An arginine at the end of a helix marks this site on a DUF4177 domain-containing protein from Bacteroides, offering both a positive charge and a long stem to pack against. Nearby lie an acidic loop and a hydrophobic patch beside a strand. The binder is a nanobody, numbered sequentially along its chain rather than by an antibody scheme. Every structure here, like every gain or loss in binding, is a computed prediction that no measurement has confirmed.

Target sequence: MRKVLFIFVLMSLALSAHAQLRTVYCEMIGTGSPSGRSIKISFDFGEQKYYYKASSDNQIVDADGEVIDFSSMIDALNYMANRGWKLHTAFSAAVKGQGGAETYRYILFKEIGNGESIMDGIRLLGEYKQEQKEEKERKQAAEDTKKSGWDDVYK

Starting nanobody: QVQLVESGGGSVQPGESLRLSCQASGRTISGFAMAWYRQAPGKQRELVARIYTDDVATYGDSAWGRFTISRDNTRNTVYLQMTSLNVEDTAVYYCNGELFGGIFNPRTLTYWGRGTQVTVSS

In silico complex, binder last:
Amino acid sequence: MRKVLFIFVLMSLALSAHAQLRTVYCEMIGTGSPSGRSIKISFDFGEQKYYYKASSDNQIVDADGEVIDFSSMIDALNYMANRGWKLHTAFSAAVKGQGGAETYRYILFKEIGNGESIMDGIRLLGEYKQEQKEEKERKQAAEDTKKSGWDDVYK
Amino acid sequence: QVQLVESGGGSVQPGESLRLSCQASGRTISGFAMAWYRQAPGKQRELVARIYTDDVATYGDSAWGRFTISRDNTRNTVYLQMTSLNVEDTAVYYCNGELFGGIFNPRTLTYWGRGTQVTVSS
Repeated sequence: MRKVLFIFVLMSLALSAHAQLRTVYCEMIGTGSPSGRSIKISFDFGEQKYYYKASSDNQIVDADGEVIDFSSMIDALNYMANRGWKLHTAFSAAVKGQGGAETYRYILFKEIGNGESIMDGIRLLGEYKQEQKEEKERKQAAEDTKKSGWDDVYK
Repeated sequence: QVQLVESGGGSVQPGESLRLSCQASGRTISGFAMAWYRQAPGKQRELVARIYTDDVATYGDSAWGRFTISRDNTRNTVYLQMTSLNVEDTAVYYCNGELFGGIFNPRTLTYWGRGTQVTVSS
């Protein structure tokens, strides 16, 4: 009886942990020379809420909200690798009529668990801008509520 | 090899604070992404917070604004500072460590602690 209960508990824990993993993909897109100046690296996580029309808004920012100026596709790849992403495939193509500009596309993947966002450890410029706008709105709403409550108390 | 031992759990009242610690042994944590997960009775284990090797921290929705993850590589320890605790925070809290391999084929090595109980009750 105890042995049967112990086995069910162990099996339940293993199934729960295993059932929480799923594979996700993103595309890392570089435009320009890999060794050159001005390489622009943007990311597509395949979800509309993490995809911005302005390509500059799909670049990764640091903790201060500044776009990270990756020196190469490999520099960006190592940044993603430190967050658990793996390289699935990579290819490049010349952009027609762009004076020798090339577009590099790396398909990355990783497994994520329960409570983990595909964006974990990563923030896009567009996302940062949205967070700053919402924070300003919350602070304004809190100030308006405080002023209203203050007025009520003294009326 | 790598052993993670949580401490600092206990019983507190709503609104109080707790600091959880995770002591690692066998390897230095400087190369690891470290995390706290929790599992409440009858619920699935969920991410609470993670800190990467460059000290970028991320939080699950339930922890945002109330909890802070930090690490001390010299003490080989990861912390979770929990504030404004409520009854929904009652769970077993687990320390987790992940060592990401190279980009091509190395597998991610994953380690778990045994957990520490946090109970928030009036």

At the start, the nanobody's CDR2 faces that arginine, target R83, and the loop bearing E116 and D120, while CDR3 lies across the target from L77 to L87. Changes are always made in the binder, and the residues they contact are the target's. Each step begins from the running best, and its changes are kept only if they improve on it.

## Step 1: positions 50, 100 and 106

The changes are R to E at position 50 in CDR2, with F to W at 100 and P to W at 106 in CDR3. R50 forms salt bridges with target E116 and D120, F100 rests on N82, R83 and G84, and P106 grazes K86. The set is predicted to be very damaging. No reliable pose emerges, but a glutamate facing an acidic loop is likely to be repelled.

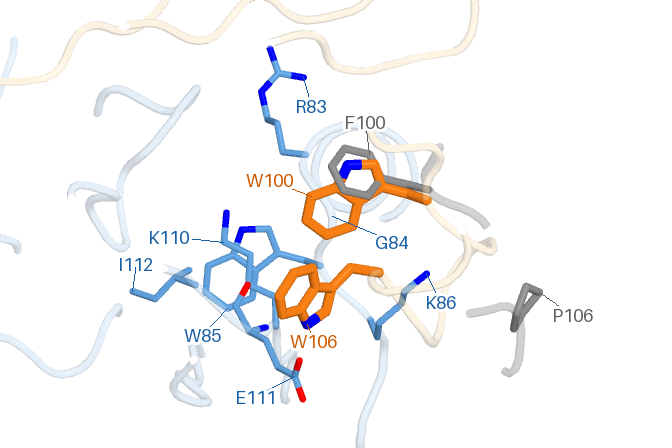
F to W at 100 and P to W at 106 are laid onto the earlier pose, with old side chains gray, new ones orange and target residues, including R83, W85 and K86, blue. Throughout, dashed lines are the polar contacts of just the one model drawn; the text goes by what most predictions agree on, which may be fewer bonds.

## Step 2: positions 50 and 100

R to S at position 50 replaces the partner of target E116 and D120, and F to L at 100 replaces the ring over N82 to G84. This variant is far inferior by the score and cannot be placed with confidence. Serine is neutral, so simply losing the salt bridges may be costly, although the leucine could contribute.

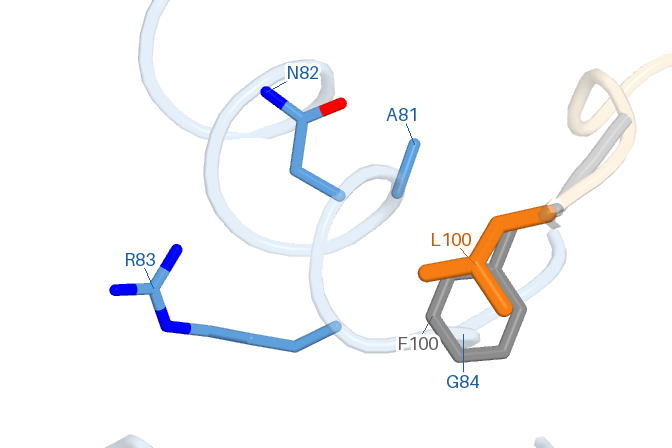
F to L at 100 is laid onto the earlier pose beside target A81 to G84.

## Step 3: positions 103 and 104

In CDR3, I to Y at position 103 accompanies F to P at 104. I103 nestles against target L77, A81, K86 and L87 and pairs its backbone with that of L87, which F104 also touches. The pair is expected to hurt binding. The pose is uncertain, but tyrosine may crowd the patch, and proline may distort the backbone pairing.

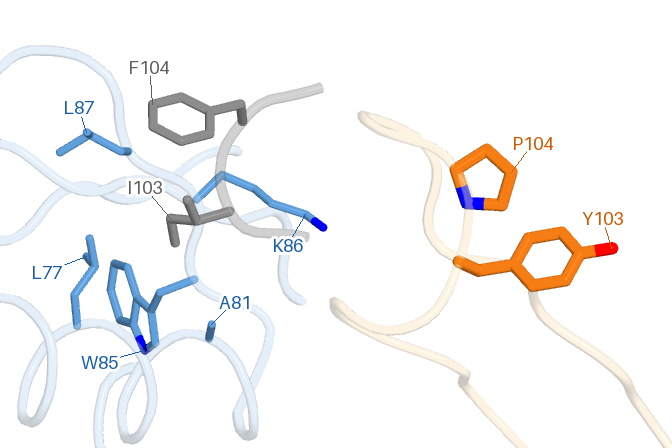
I to Y at 103 and F to P at 104 are overlaid on the earlier pose near target L77, A81 and L87.

## Step 4: positions 53 and 109

T to D at position 53 in CDR2 comes with L to E at 109 in CDR3. T53 only brushes target N82, and L109 has no lasting contact. The changes are predicted to improve binding greatly, and both enter the running best.

Neither new residue holds the target steadily, but binder V56 now meets target A63, and T58 hydrogen-bonds to the backbone of G121. CDR2 may be seated better, though direct contacts do not explain the gain.

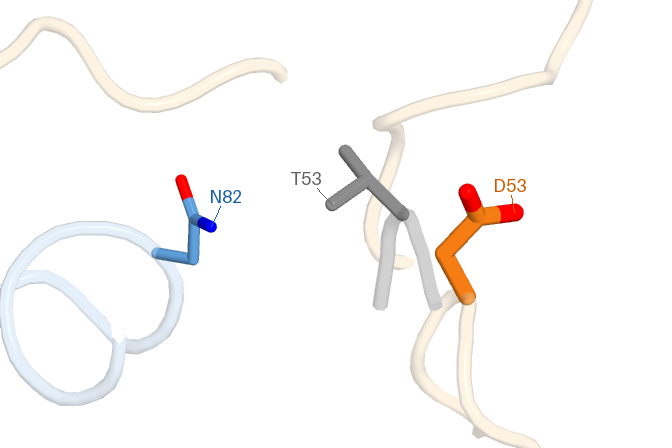
T to D at 53 is shown beside target N82.

## Step 5: positions 53 and 105

D to T at position 53 is paired with N to D at 105 in CDR3. Neither outgoing residue touches the target consistently. By the score, the result is far inferior. D105 gains a backbone hydrogen bond to target K86 and T53 brushes N82 again, but the recent contacts of V56 with A63 and T58 with G121 vanish. This suggests that D53 supports CDR2 indirectly.

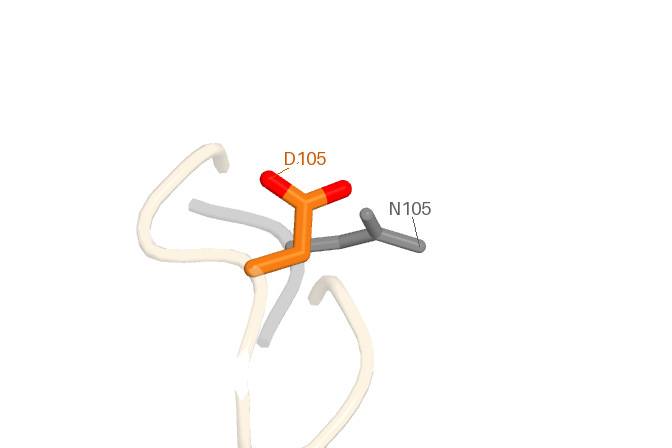
N to D at 105 is shown with no target residue near enough to draw.

## Step 6: positions 100, 101 and 102

CDR3 takes F to T at position 100, G to I at 101 and G to Y at 102. F100 covers target N82 to G84, G101 skims A81 and K86, and G102 has no stable contact in the running best. Binding is predicted to be severely impaired.

The binder shifts, putting T100 on target A81 and Y102 on L77, A81 and L87, while I101 finds no steady partner. Contacts form with target N82, but binder I103 loses L77. The tyrosine may be competing for a patch that I103 already fills.

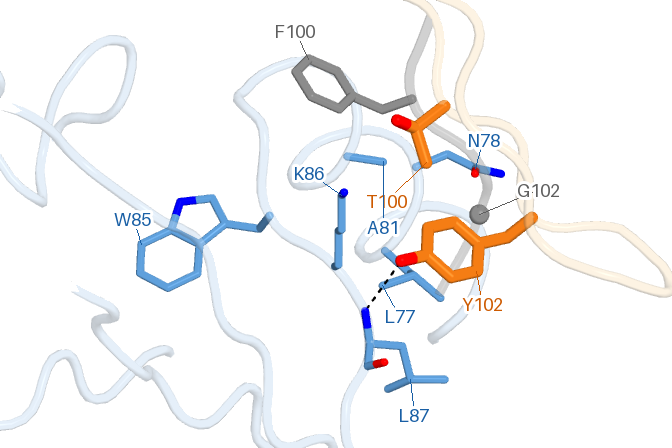
F to T at 100 and G to Y at 102 appear near target L77, A81 and L87, with the old binder laid onto the new pose.

## Step 7: positions 55, 58 and 105

This step combines D to N at position 55, T to Y at 58 and N to D at 105. In CDR2, D55 grazes target A63, while T58 touches D120 and hydrogen-bonds to it and to the G121 backbone. N105 has no steady partner. The combination is predicted to be advantageous and becomes the running best.

Y58 trades the hydrogen bonds for packing against target S117 and D120, and N55 still only grazes A63. Binder D105 and G101 gain backbone hydrogen bonds to K86. A broad ring on the loop and a better anchored CDR3 could both contribute.

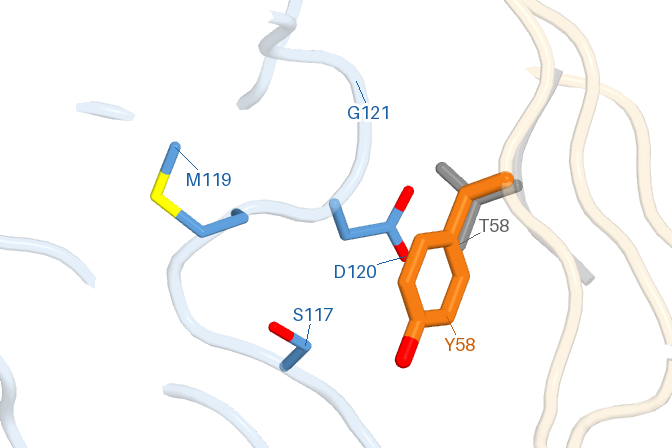
T to Y at 58 is shown with target S117, M119, D120 and G121.

## Step 8: positions 50 and 58

R to F at position 50 replaces the charge facing target E116 and D120, and Y to M at 58 replaces the ring on S117 and D120. These changes are expected to hurt badly, and they yield no dependable pose. Acidic, polar and aromatic replacements for R50 have all fared poorly, always alongside other changes, which suggests a need for positive charge.

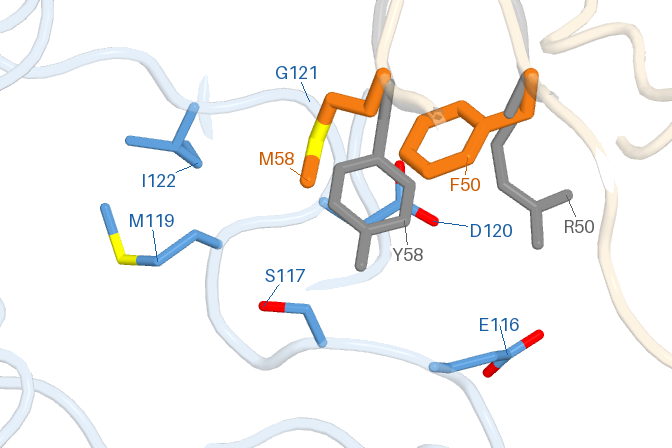
R to F at 50 and Y to M at 58 are laid onto the earlier pose near target E116, S117 and D120.

## Step 9: positions 58 and 101

Y to W at position 58 joins G to V at 101. Y58 lies against target S117 and D120, and the G101 backbone bonds to K86. The variant is much inferior by the score. W58 keeps the packing and adds target M119, whereas V101 loses hold of K86. Valine may deny the loop a shape that glycine allows, though tryptophan's bulk could also matter.

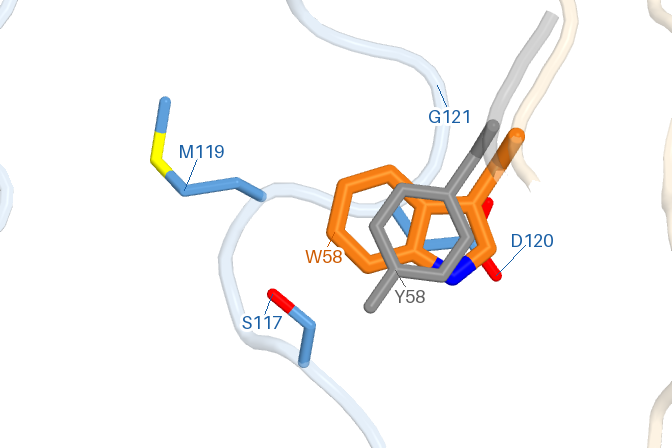
Y to W at 58 is shown against target S117, M119 and D120.

## Step 10: positions 54, 55 and 105

The changes are D to Y at position 54, N to M at 55 and D to E at 105. D54, in CDR2, forms a salt bridge with target R83, N55 brushes A63, and the D105 backbone bonds to K86. The prediction is for sharply impaired binding. With no trustworthy pose, leaving R83 without its acidic partner is only a plausible cause.

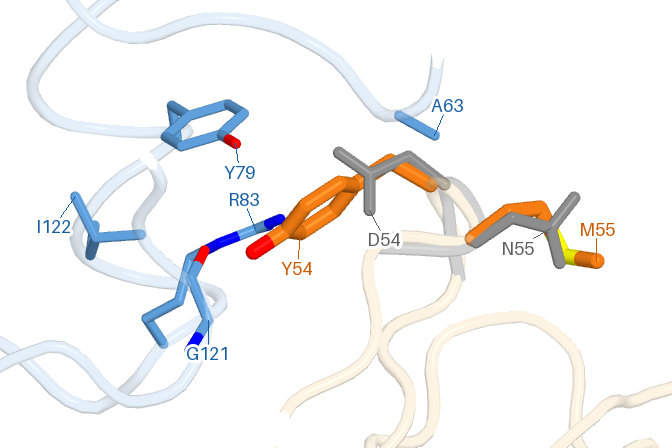
D to Y at 54 and N to M at 55 are overlaid on the earlier pose near target A63, Y79 and R83.

## Step 11: positions 54, 101 and 105

D to N at position 54 alters the partner of target R83, while G to D at 101 and D to S at 105 alter residues whose backbones bond to K86. Together they are predicted to be highly damaging. N54 hydrogen-bonds to target Y79 and R83, but neither D101 nor S105 keeps a steady contact. The neutral amide may be a poor substitute for a charge, and CDR3 probably loosens too.

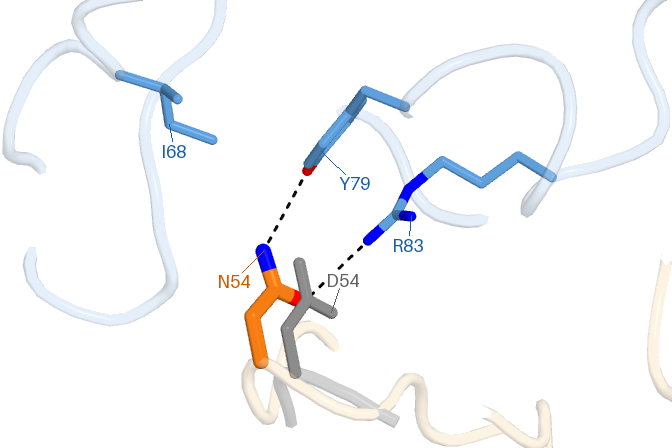
D to N at 54 is shown with target I68, Y79 and R83.

## Step 12: positions 52 and 101

Y to R at position 52 in CDR2 accompanies G to L at 101. Y52 leans on target R83 and G121 and hydrogen-bonds to D120, and G101 bonds to K86. This pair is expected to hurt greatly. The binder's placement is unresolved, but arginine could repel target R83, and leucine could restrict CDR3.

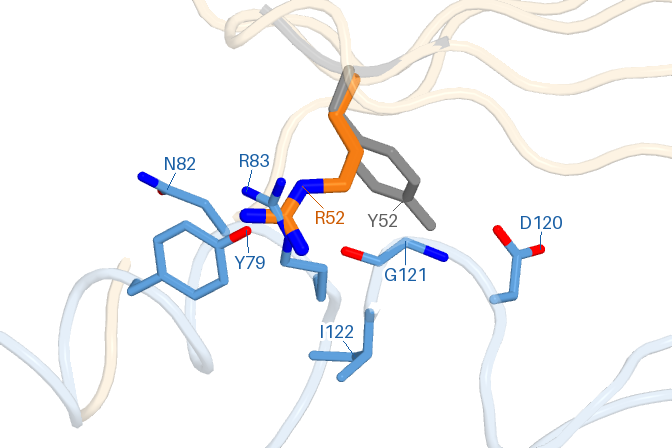
Y to R at 52 is laid onto the earlier pose among target R83, D120 and G121.

## Step 13: positions 105 and 109

D to P at position 105 comes with E to A at 109. The D105 backbone bonds to target K86, while E109 has no lasting contact. The design is inferior by the score. Neither new residue engages the target steadily, and binder G101, G102 and I103 all lose contacts with K86. Proline, rigid and lacking an amide hydrogen, may reshape the loop.

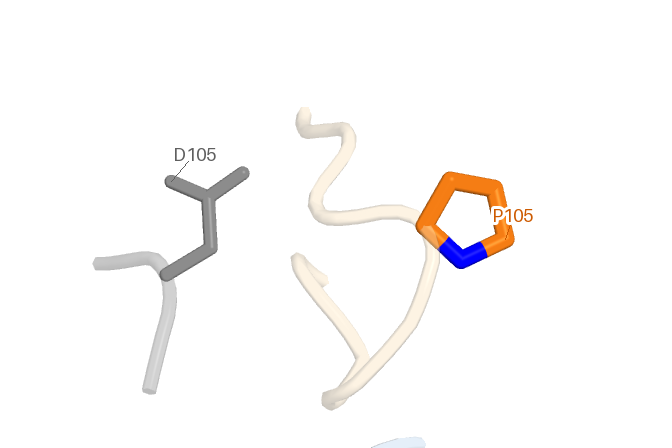
D to P at 105 is shown with the old binder laid onto the new pose and no target residue close enough to draw.

## Step 14: positions 100 and 104

F to L at position 100 and F to V at 104 replace the rings on target N82 to G84 and on L87, respectively. They are predicted to impair binding. L100 retains only R83, and V104 has no firm contact. Binder G101 and G102 also release K86, and I103 leaves A81, so the rings may both cover the surface and position the loop.

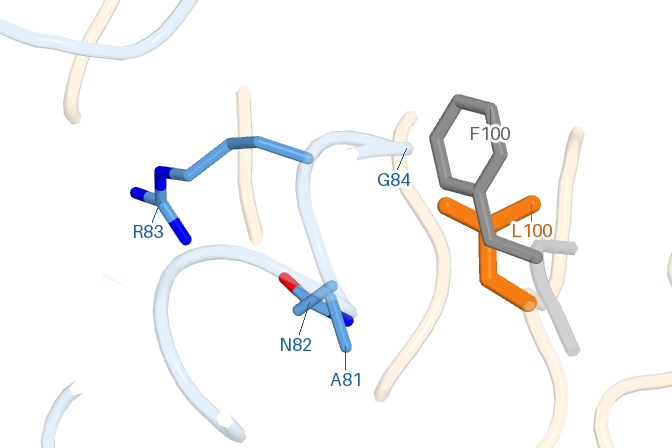
F to L at 100 is shown beside target A81, N82, R83 and G84.

## Step 15: positions 52 and 54

Y to R at position 52 is combined with D to S at 54. Y52 contacts target R83, D120 and G121, and D54 pairs with R83. The predicted effect is very damaging, and no convincing pose is found. Adding a positive charge beside R83 while removing a negative one probably turns attraction into repulsion.

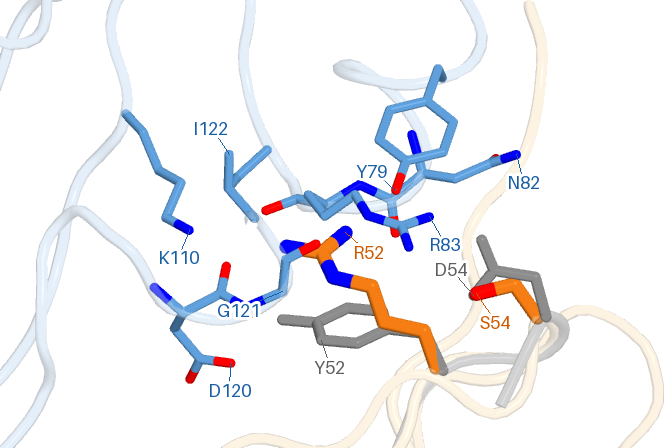
Y to R at 52 and D to S at 54 are overlaid on the earlier pose near target Y79, R83 and D120.

## Step 16: positions 54 and 103

D to I at position 54 replaces the acid paired with target R83, and I to S at 103 replaces the side chain on L77, A81, K86 and L87. The score rates this variant far inferior. Its contacts are uncertain, but both changes look mismatched: a nonpolar group would face a charge, and a small polar one a hydrophobic patch.

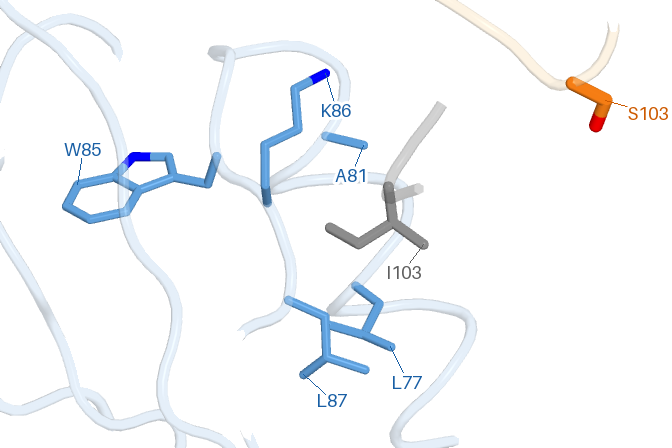
I to S at 103 is laid onto the earlier pose near target L77, A81 and L87.

## Step 17: positions 58 and 103

Y to M at position 58 accompanies I to V at 103. Y58 covers target S117 and D120, and I103 spans L77, A81, K86 and L87. The changes are expected to hurt considerably. M58 keeps only D120, V103 reaches only L77 and A81, and binder V56 loses target R123. Thinner packing in both regions is the likely cost.

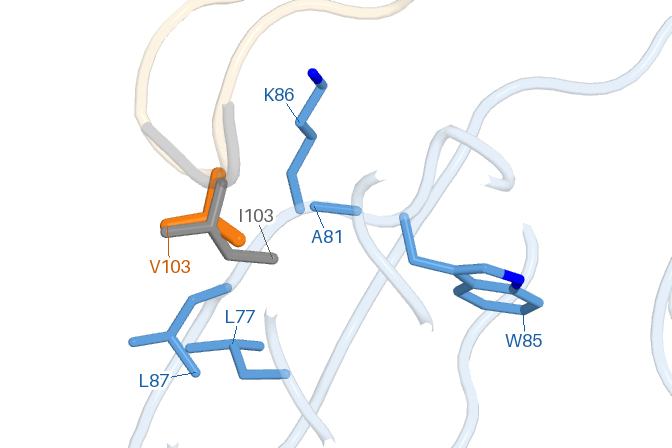
I to V at 103 is shown with target L77, A81, K86 and L87.

## The final design and what the target favors

The overall best is the design from step 7: QVQLVESGGGSVQPGESLRLSCQASGRTISGFAMAWYRQAPGKQRELVARIYDDNVAYYGDSAWGRFTISRDNTRNTVYLQMTSLNVEDTAVYYCNGELFGGIFDPRTETYWGRGTQVTVSS

It carries T to D at position 53, D to N at 55, T to Y at 58, N to D at 105 and L to E at 109. It is far superior to the start by the score, and its interface is modelled with moderate confidence.

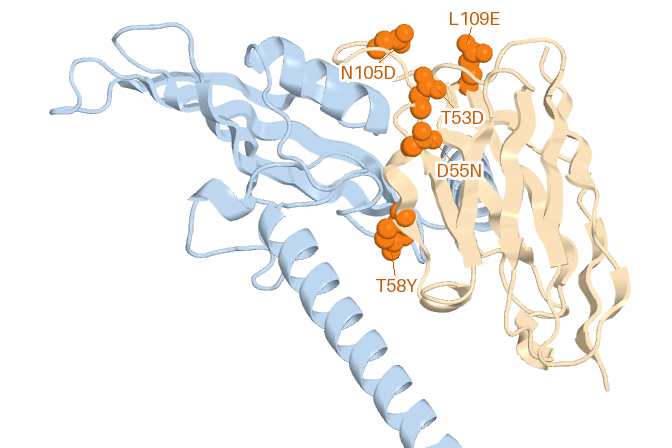
The final complex shows the target in pale blue, the binder in pale orange and the side chains that differ from the start as orange spheres.

Because every step combines changes, preferences at single positions are inferences. In CDR2, the predictions favor complementary charges: arginine at 50 for target E116 and D120, and aspartate at 54 for R83. They also favor tyrosine at 52 against R83 and G121, tyrosine at 58 against S117 and D120, and aspartate at 53, apparently as indirect support.

In CDR3, they favor phenylalanines at 100 and 104, with isoleucine at 103 filling the patch of target L77, A81 and L87. Glycines at 101 and 102 and aspartate at 105 go with a backbone that hydrogen-bonds to target K86. They disfavor removing the charge at 50 or 54, placing a positive charge at 52, shrinking the hydrophobic side chains, replacing the glycines with larger residues, or introducing proline at 104 or 105.